Engineer: What surface of the target does this binder cover?

Analyst: A mostly helical face of the cell division protein DivIVA from Aneurinibacillus, where hydrophobic patches lie among charged side chains, plus a short adjoining strand.

Engineer: The target sequence is: MSKKYFTVAEANQLLPMIREEIAALQQIRNEFRQKYLELTTYKKRHVQQAALDTQEEYIFKLESSMEFLEIQAKMHVNNIRNQGAQLKEIEPGLVDFPTIINGEEALLCWREGEEKITHYHGLYDGFAGRKKLE

The starting binder, a nanobody, is: EVQLLESGGGEVQPGGSLRLSCAASGFTISSYSMSWYRQAPGKQREWVSVINILRFTGYAESVKGRFTISRDNAKNTLYLQMSSLRAEDTAVYYCTSEKSVLYYPLDDQDYWGQGTLVTVKP

A model of the two together, with the target as the first chain:
């Protein structure tokens, strides 16, 4: 089955959307972490007590909001992935795009904060092994 | 050992309906988010739908309004109800157990089934 291979221009055209998806992911992750801390702190304070209706309702509301954040995060990740890009890291955002360089498979590499794609690496080299295009 | 087994695929006319099933063994789906993916000939595997442990759902835009994901935790089974099928829905459909992208590294492996073929005839 054919894998999508990007030119630099094609990958650069996706960056505005990818930046938006990553920003949303980062915000969701921060909200999730705050709720997770709130929930675990609350449960530790009440681990030895009989459950009250108000305690159960509070925990349910926290858990439900966390599950909703998880679905939203999955949708953002999948918006990136369904374009054929590979989301490698959420913070800082790190995205690879399959490409062909000199007849061989490679990955165009973009890190959040870079204006455009200027680097690539081999399939197994990762960010640390990236090289400049040209 | 974790196993996911899809069934319910087949041939259908445009506008038709199918219901896919995914029977899980080796774990209890009630503790996991579950997803459907599909792979059409000559295309990348794409995400279709997800349902989490509280039954919140998400859908790819291409199937929203036509597909409904559900789970029966007592039967340890995930479902995908497909309606208003189109030729572009022709693919092998896979179910997965999904790890939280908020807890786990993005490159952690999920468990995948073998797939079931859906063919929508023109």
């Amino acid at each position: 089955m054919s894998k999508k291979y990007f030119t630099v221009a094609e990958a650069n055209q996706l960056l505005p959307m990818i930046r938006e998806e990553i920003a949303a992911l980062q915000q969701i992750r921060n909200e999730f972490r705050q709720k997770y801390l709130e929930l675990t702190t609350y449960k530790k304070r009440h681990v030895q007590q009989a459950a009250l209706d108000t305690q159960e309702e509070y925990i349910f509301k926290l858990e439900s909001s966390m599950e909703f954040l998880e679905i939203q995060a999955k949708m953002h990740v999948n918006n990136i992935r369904n374009q054929g890009a590979q989301l490698k890291e959420i913070e800082p955002g790190l995205v690879d795009f399959p490409t062909i360089i000199n007849g061989e498979e490679a990955l165009l590499c973009w890190r959040e904060g870079e204006e455009k794609i200027t680097h690539y690496h081999g399939l197994y080299d990762g960010f640390a092994g990236r090289k400049k295009l040209e | 050992e974790v196993q996911l087994l899809e069934s319910g695929g087949g041939e259908v006319q445009p506008g038709g309906s199918l219901r896919l099933s995914c029977a899980a063994s080796g774990f209890t789906i009630s503790s996991y988010s579950m997803s459907w993916y599909r792979q059409a000939p000559g295309k990348q595997r794409e995400w279709v739908s997800v349902i989490n442990i509280l039954r919140f759902t998400g859908y790819a835009e291409s199937v929203k309004g036509r597909f409904t994901i559900s789970r029966d935790n007592a039967k340890n089974t995930l479902y995908l109800q497909m309606s208003s099928l189109r030729a572009e829905d022709t693919a092998v459909y896979y179910c997965t157990s999904e790890k939280s992208v908020l807890y786990y590294p993005l490159d952690d492996q999920d468990y995948w089934g073998q797939g079931t073929l859906v063919t929508v005839k023109p």

Analyst: Numbering is sequential along each chain and follows no antibody scheme. All structures and binding effects here are computed predictions, not experimental findings.

Engineer: Binder R55, in CDR2, has no steady contact with the target. What does R55G do to affinity?

Analyst: It lowers predicted affinity, and no reliable bound structure emerges. Lost contacts don't explain that; glycine may make the loop too flexible.

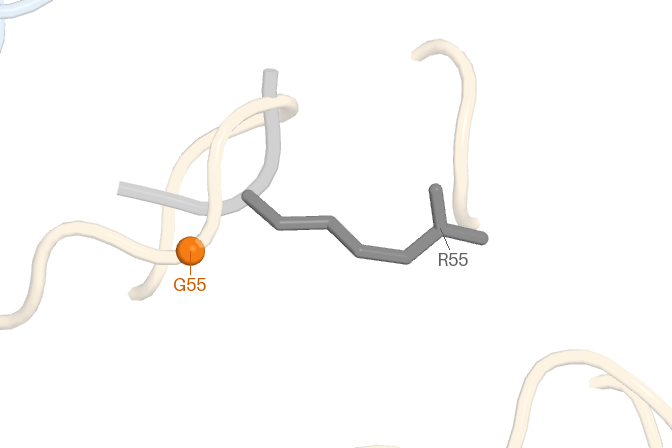
R55G, with the old side chain gray and the new residue orange; target residues, blue in close-ups, are too distant to appear here. Dashes in these pictures mark polar contacts in a single prediction; only those that persist from model to model count as bonds in the text.

Engineer: Binder F56 rests against target S64, E67, F68 and I71, while T57 grazes that same I71. After F56H with T57Q, does the binder attach better?

Analyst: No, it is predicted to attach far less well and cannot be placed with confidence. Two polar replacements probably suit this partly hydrophobic patch poorly, though their effects can't be separated.

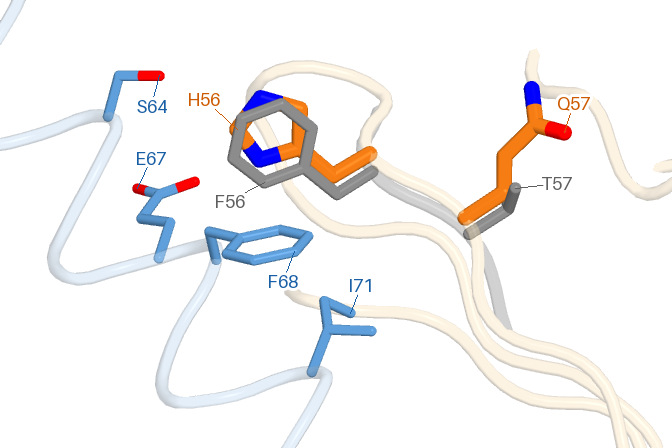
F56H and T57Q, with target S64, E67, F68 and I71.

Engineer: In CDR3, V101 contacts target A73 and V77, and Y103 contacts target F32 and Y36. Would you expect V101Y with Y103Q to help engagement?

Analyst: Yes, it should help, and this variant becomes the current lead. Y101 lies against target K74 and V77 and hydrogen-bonds to R81. Q103 keeps target F32 and hydrogen-bonds to E70. Either new bond could contribute.

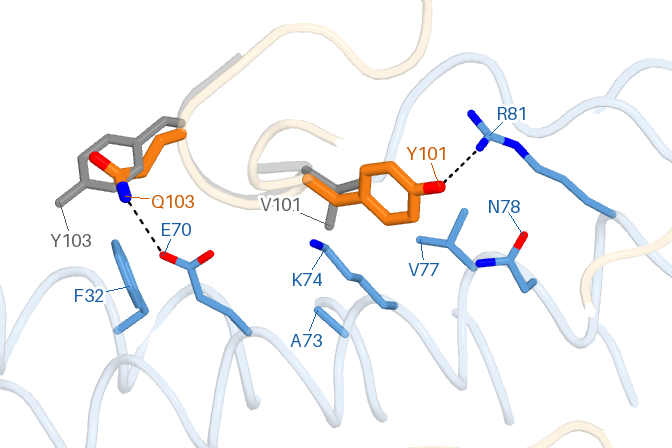
V101Y and Y103Q, with target F32, E70, K74, V77 and R81.

Engineer: In the current lead, F56 covers target E67, F68 and I71, and T57 brushes target I71. What does F56T with T57I do to affinity?

Analyst: Predicted affinity falls sharply, with no dependable binding mode. Threonine may be too small and polar for that patch, but T57I could share the blame.

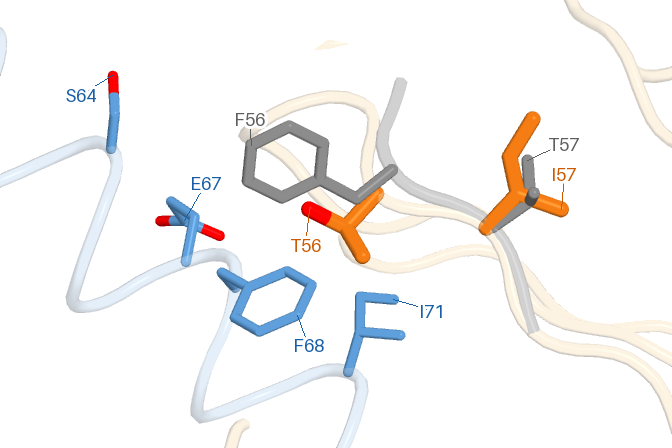
F56T and T57I laid onto the earlier design's pose, with target S64, E67, F68 and I71.

Engineer: Binder Y101 meets target K74, V77 and R81, and T57 just reaches target I71. Does the binder attach better after T57I with Y101N?

Analyst: No, less well in the prediction. I57 stays marginal, and N101 only skims target K74 and I90. Losing the hold on target V77 and R81 is a plausible cause, although neither change is isolated.

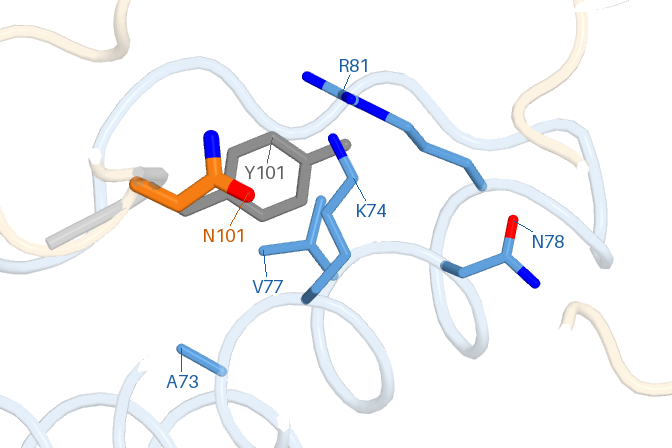
Y101N, with target A73, K74, V77, N78 and R81.

Engineer: Binder S100 hydrogen-bonds to target E70. Should S100R help engagement?

Analyst: No, it is expected to hinder it. The arginine forms a salt bridge with target E67 and leans on E70, but binder Q103 loses its bond to target E70. The bulk may disturb more than the charge pairing repays.

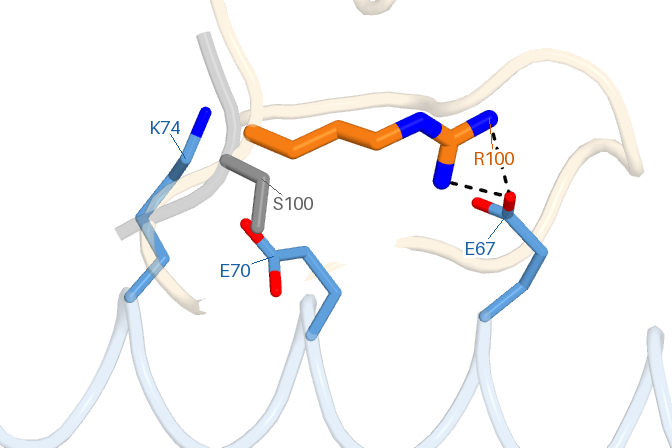
S100R, with target E67, E70 and K74.

Engineer: In CDR2, N52 hydrogen-bonds to the side chain and backbone of target E67 and touches I71. What does N52I do to affinity?

Analyst: It lowers modelled affinity. I52 sits against target E67, E70 and I71 without those bonds, and binder Q103 loses its bond to target E70. A branched, nonpolar group probably crowds this acidic spot.

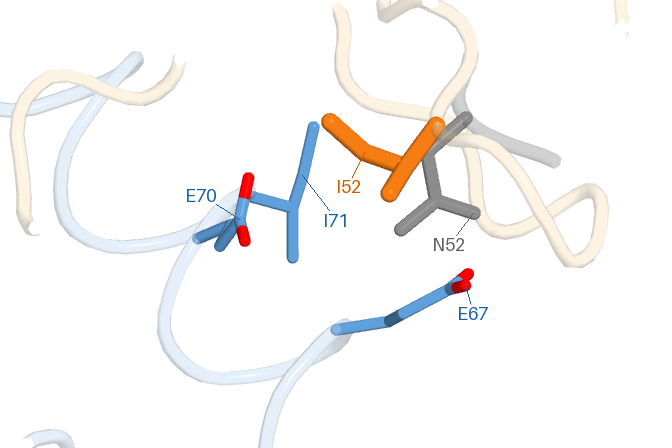
N52I, with target E67, E70 and I71.

Engineer: Binder I53 leans on target E67. After I53N, is attachment better?

Analyst: No, it is predicted to be about as before, so the current lead stands. N53 hardly reaches target E67, suggesting that this side-chain contact matters little.

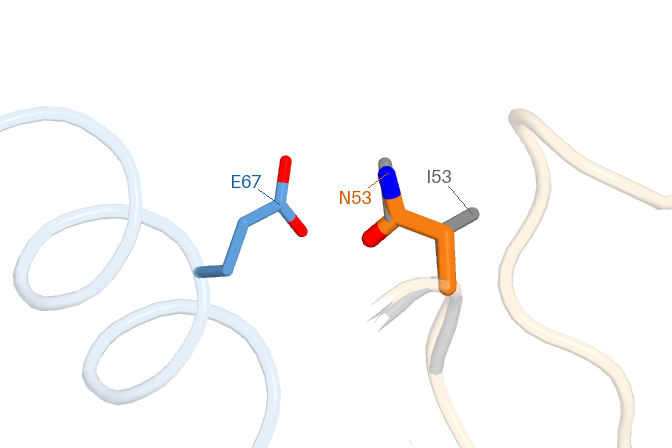
I53N, with target E67.

Engineer: Binder G58 lightly touches target I71 and M75. Would you expect G58S to help?

Analyst: No, predicted engagement suffers badly, and no trustworthy complex emerges. Such light contacts don't account for it. Perhaps there is no room for a side chain, or the backbone needs a shape that favors glycine.

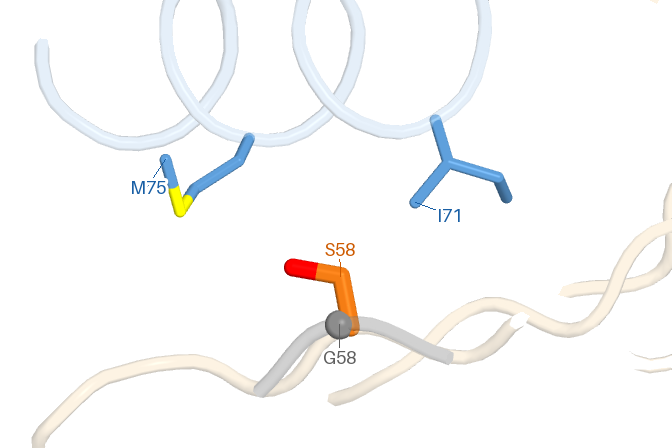
G58S, with target I71 and M75.

Engineer: S33 in CDR1 grazes target K74, and binder S100 bonds to target E70. What does S33H with S100H do to affinity?

Analyst: It greatly lowers computed affinity and leaves the binder's placement uncertain. Rings replacing small serines may overcrowd the interface, with either or both responsible.

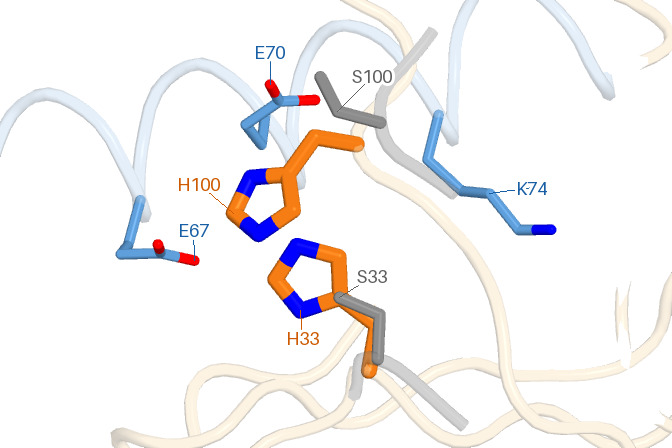
S33H and S100H, with target E67, E70 and K74.

Engineer: Binder N52 has its hydrogen bonds to target E67 and its contact with I71. Does the binder attach better after N52G?

Analyst: Yes, it is predicted to attach better, and this becomes the current lead. G52 itself makes little contact, but the binder's 53 to 56 stretch now holds target E67 through backbone hydrogen bonds. Framework Y37 and W47 also gain contacts with target K74. Removing the side chain probably lets the loop settle around the glutamate.

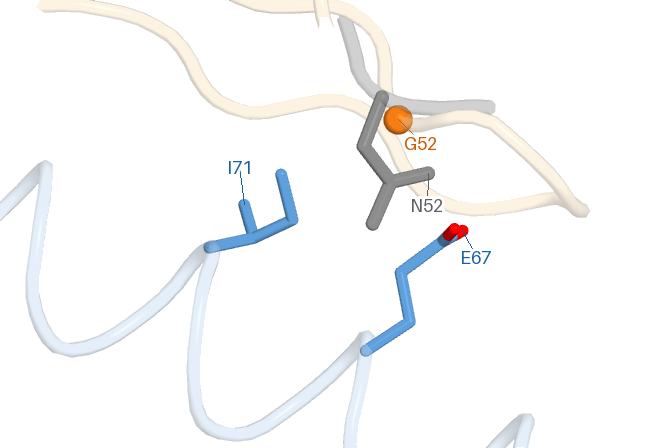
N52G, with target E67 and I71.

Engineer: Binder R55 now has a backbone hydrogen bond with target E67. Should R55K help engagement?

Analyst: No, modelled engagement seems unaffected, and R55 stays. Lysine keeps both the bond and the positive charge, which likely explains it.

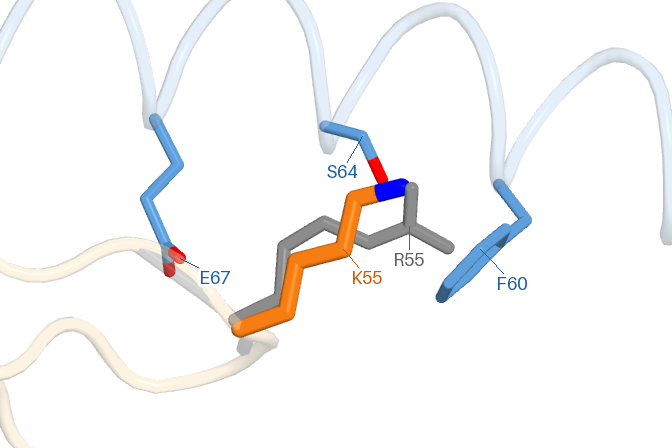
R55K, with target F60, S64 and E67.

Engineer: Binder R55 makes that backbone bond, and S100 now only brushes target E70. What does R55Y with S100A do to affinity?

Analyst: Nothing meaningful; predicted affinity holds steady, and neither is kept. Y55 preserves the bond, so charge seems dispensable there. A100 rests on target E70, which gains backbone bonds with binder Y101 and L102 but loses its bond with Q103, possibly an even trade.

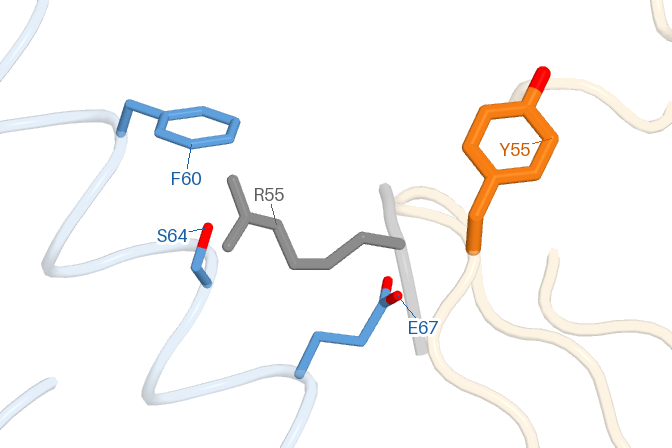
R55Y, with target F60, S64 and E67.

Engineer: Binder Y59 scarcely reaches target M75. After Y59V, does the binder attach better?

Analyst: No, about as before in the prediction, so Y59 remains. Valine is just as marginal, suggesting a peripheral position.

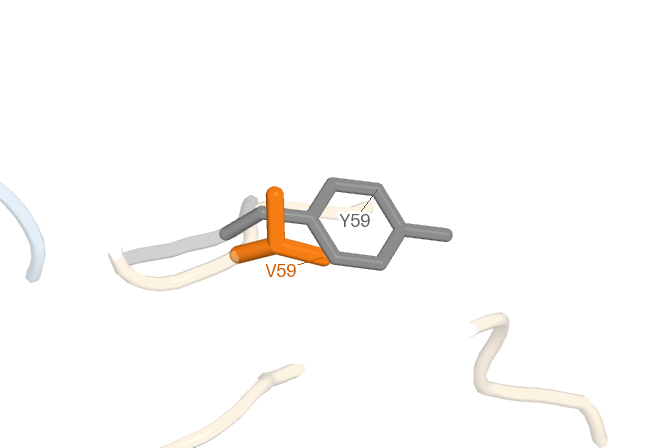
Y59V, with no target residue close enough to be drawn.

Engineer: Binder L54 contacts target E63, S64 and E67, while L102 nestles among target I28, R29, F32, L69, E70 and A73. Would you expect L54Y with L102I to help?

Analyst: No, predicted engagement is about the same, and the current lead stands. Y54 adds target F60 and a hydrogen bond to E63, whereas I102 loses target I28, L69 and A73. A gain at one site may offset a loss at the other.

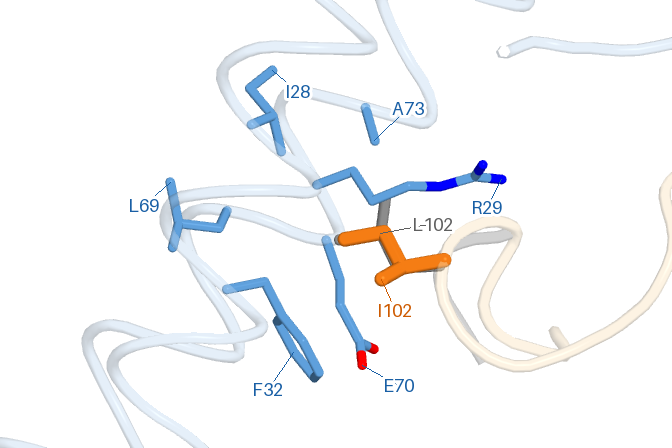
L102I, with target I28, R29, F32, L69, E70 and A73.

Engineer: Binder F56 now touches target S64, E67 and F68, but no longer I71. What does F56I do to affinity?

Analyst: It raises predicted affinity and joins the current lead. I56 keeps those contacts and the backbone bond with target E67, and recovers I71. A more compact hydrophobic side chain seems to fit the rearranged loop better.

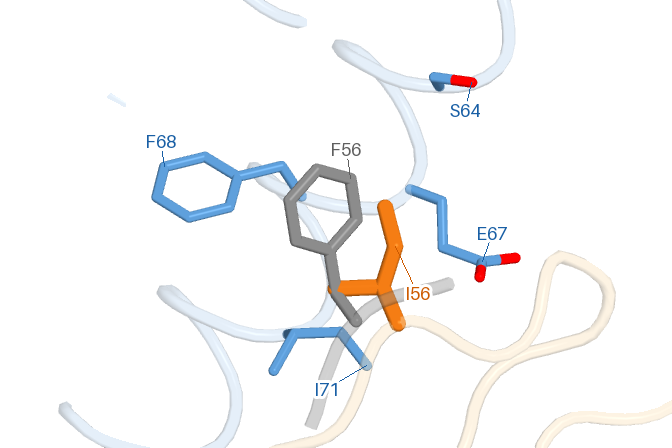
F56I, with target S64, E67, F68 and I71.

Engineer: Binder L54 lies along target E63, S64 and E67. Y101 rests on target K74 and V77 and hydrogen-bonds to K74 and R81. After L54H with Y101V, is attachment better?

Analyst: Yes, it is predicted to be better, and both changes are kept. H54 extends to target F60, and V101 covers target A73, K74 and V77. Target R81, released by the tyrosine, forms a salt bridge with binder D107. The ring contact or that bridge may help, but both also appear with L54Y and L102I without a net gain, so the credit is uncertain.

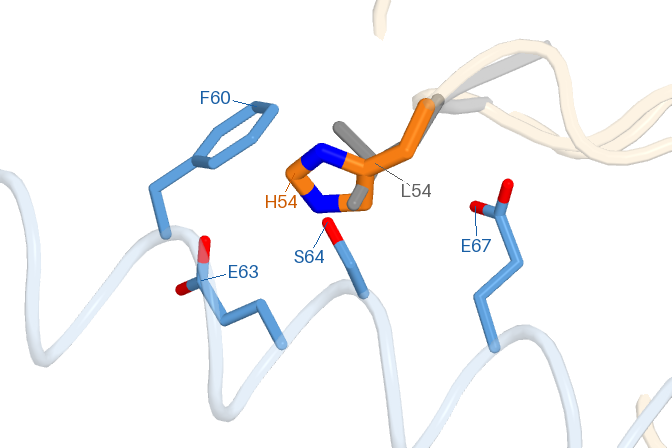
L54H, with target F60, E63, S64 and E67.

Engineer: Which variant is best overall?

Analyst: That one, which is predicted to bind far better than the start. It carries N52G, L54H, F56I and Y103Q, with position 101 back to valine.

Its sequence is: EVQLLESGGGEVQPGGSLRLSCAASGFTISSYSMSWYRQAPGKQREWVSVIGIHRITGYAESVKGRFTISRDNAKNTLYLQMSSLRAEDTAVYYCTSEKSVLQYPLDDQDYWGQGTLVTVKP

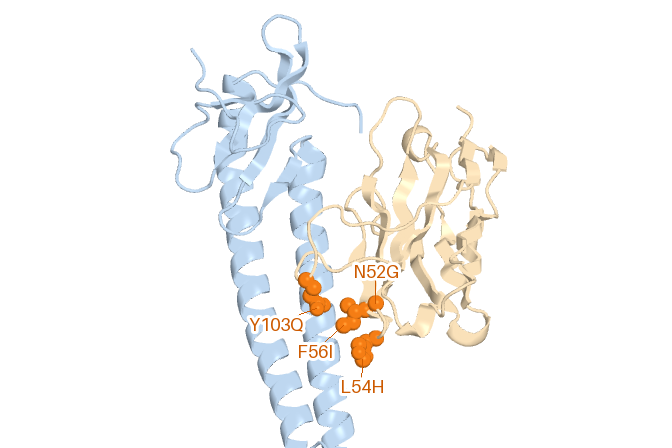
The whole final complex, with the target pale blue, the binder pale orange and side chains that differ from the start as orange spheres.

Engineer: What does this target want from a binder?

Analyst: The predictions favor a CDR2 that grips target E67 through backbone hydrogen bonds. That goes with glycine at binder positions 52 and 58, a compact hydrophobic residue at 56 against target F68 and I71, and possibly a ring at 54 reaching target F60.

In CDR3, they favor a small residue at 100 beside target E70 and hydrophobic surface at 101 over target V77. The best variant also has leucine at 102 among target I28, F32 and A73, and glutamine at 103 bonding to target E70, though neither is tested alone. Binder E98 and D107 pair with target K74 and R81, L106 covers target L87, K88 and I90, and framework W47 covers target K74, M75 and N78. No variant alters those binder positions, so their value is inferred from contacts.

Binder positions 53, 55 and 59 tolerate some substitution. The predictions argue against glycine at 55, isoleucine at 52, even a serine at 58, and bulk at 100. Less certainly, since those changes come in pairs, they also disfavor polar residues at 56 or 101 and a large side chain at 33.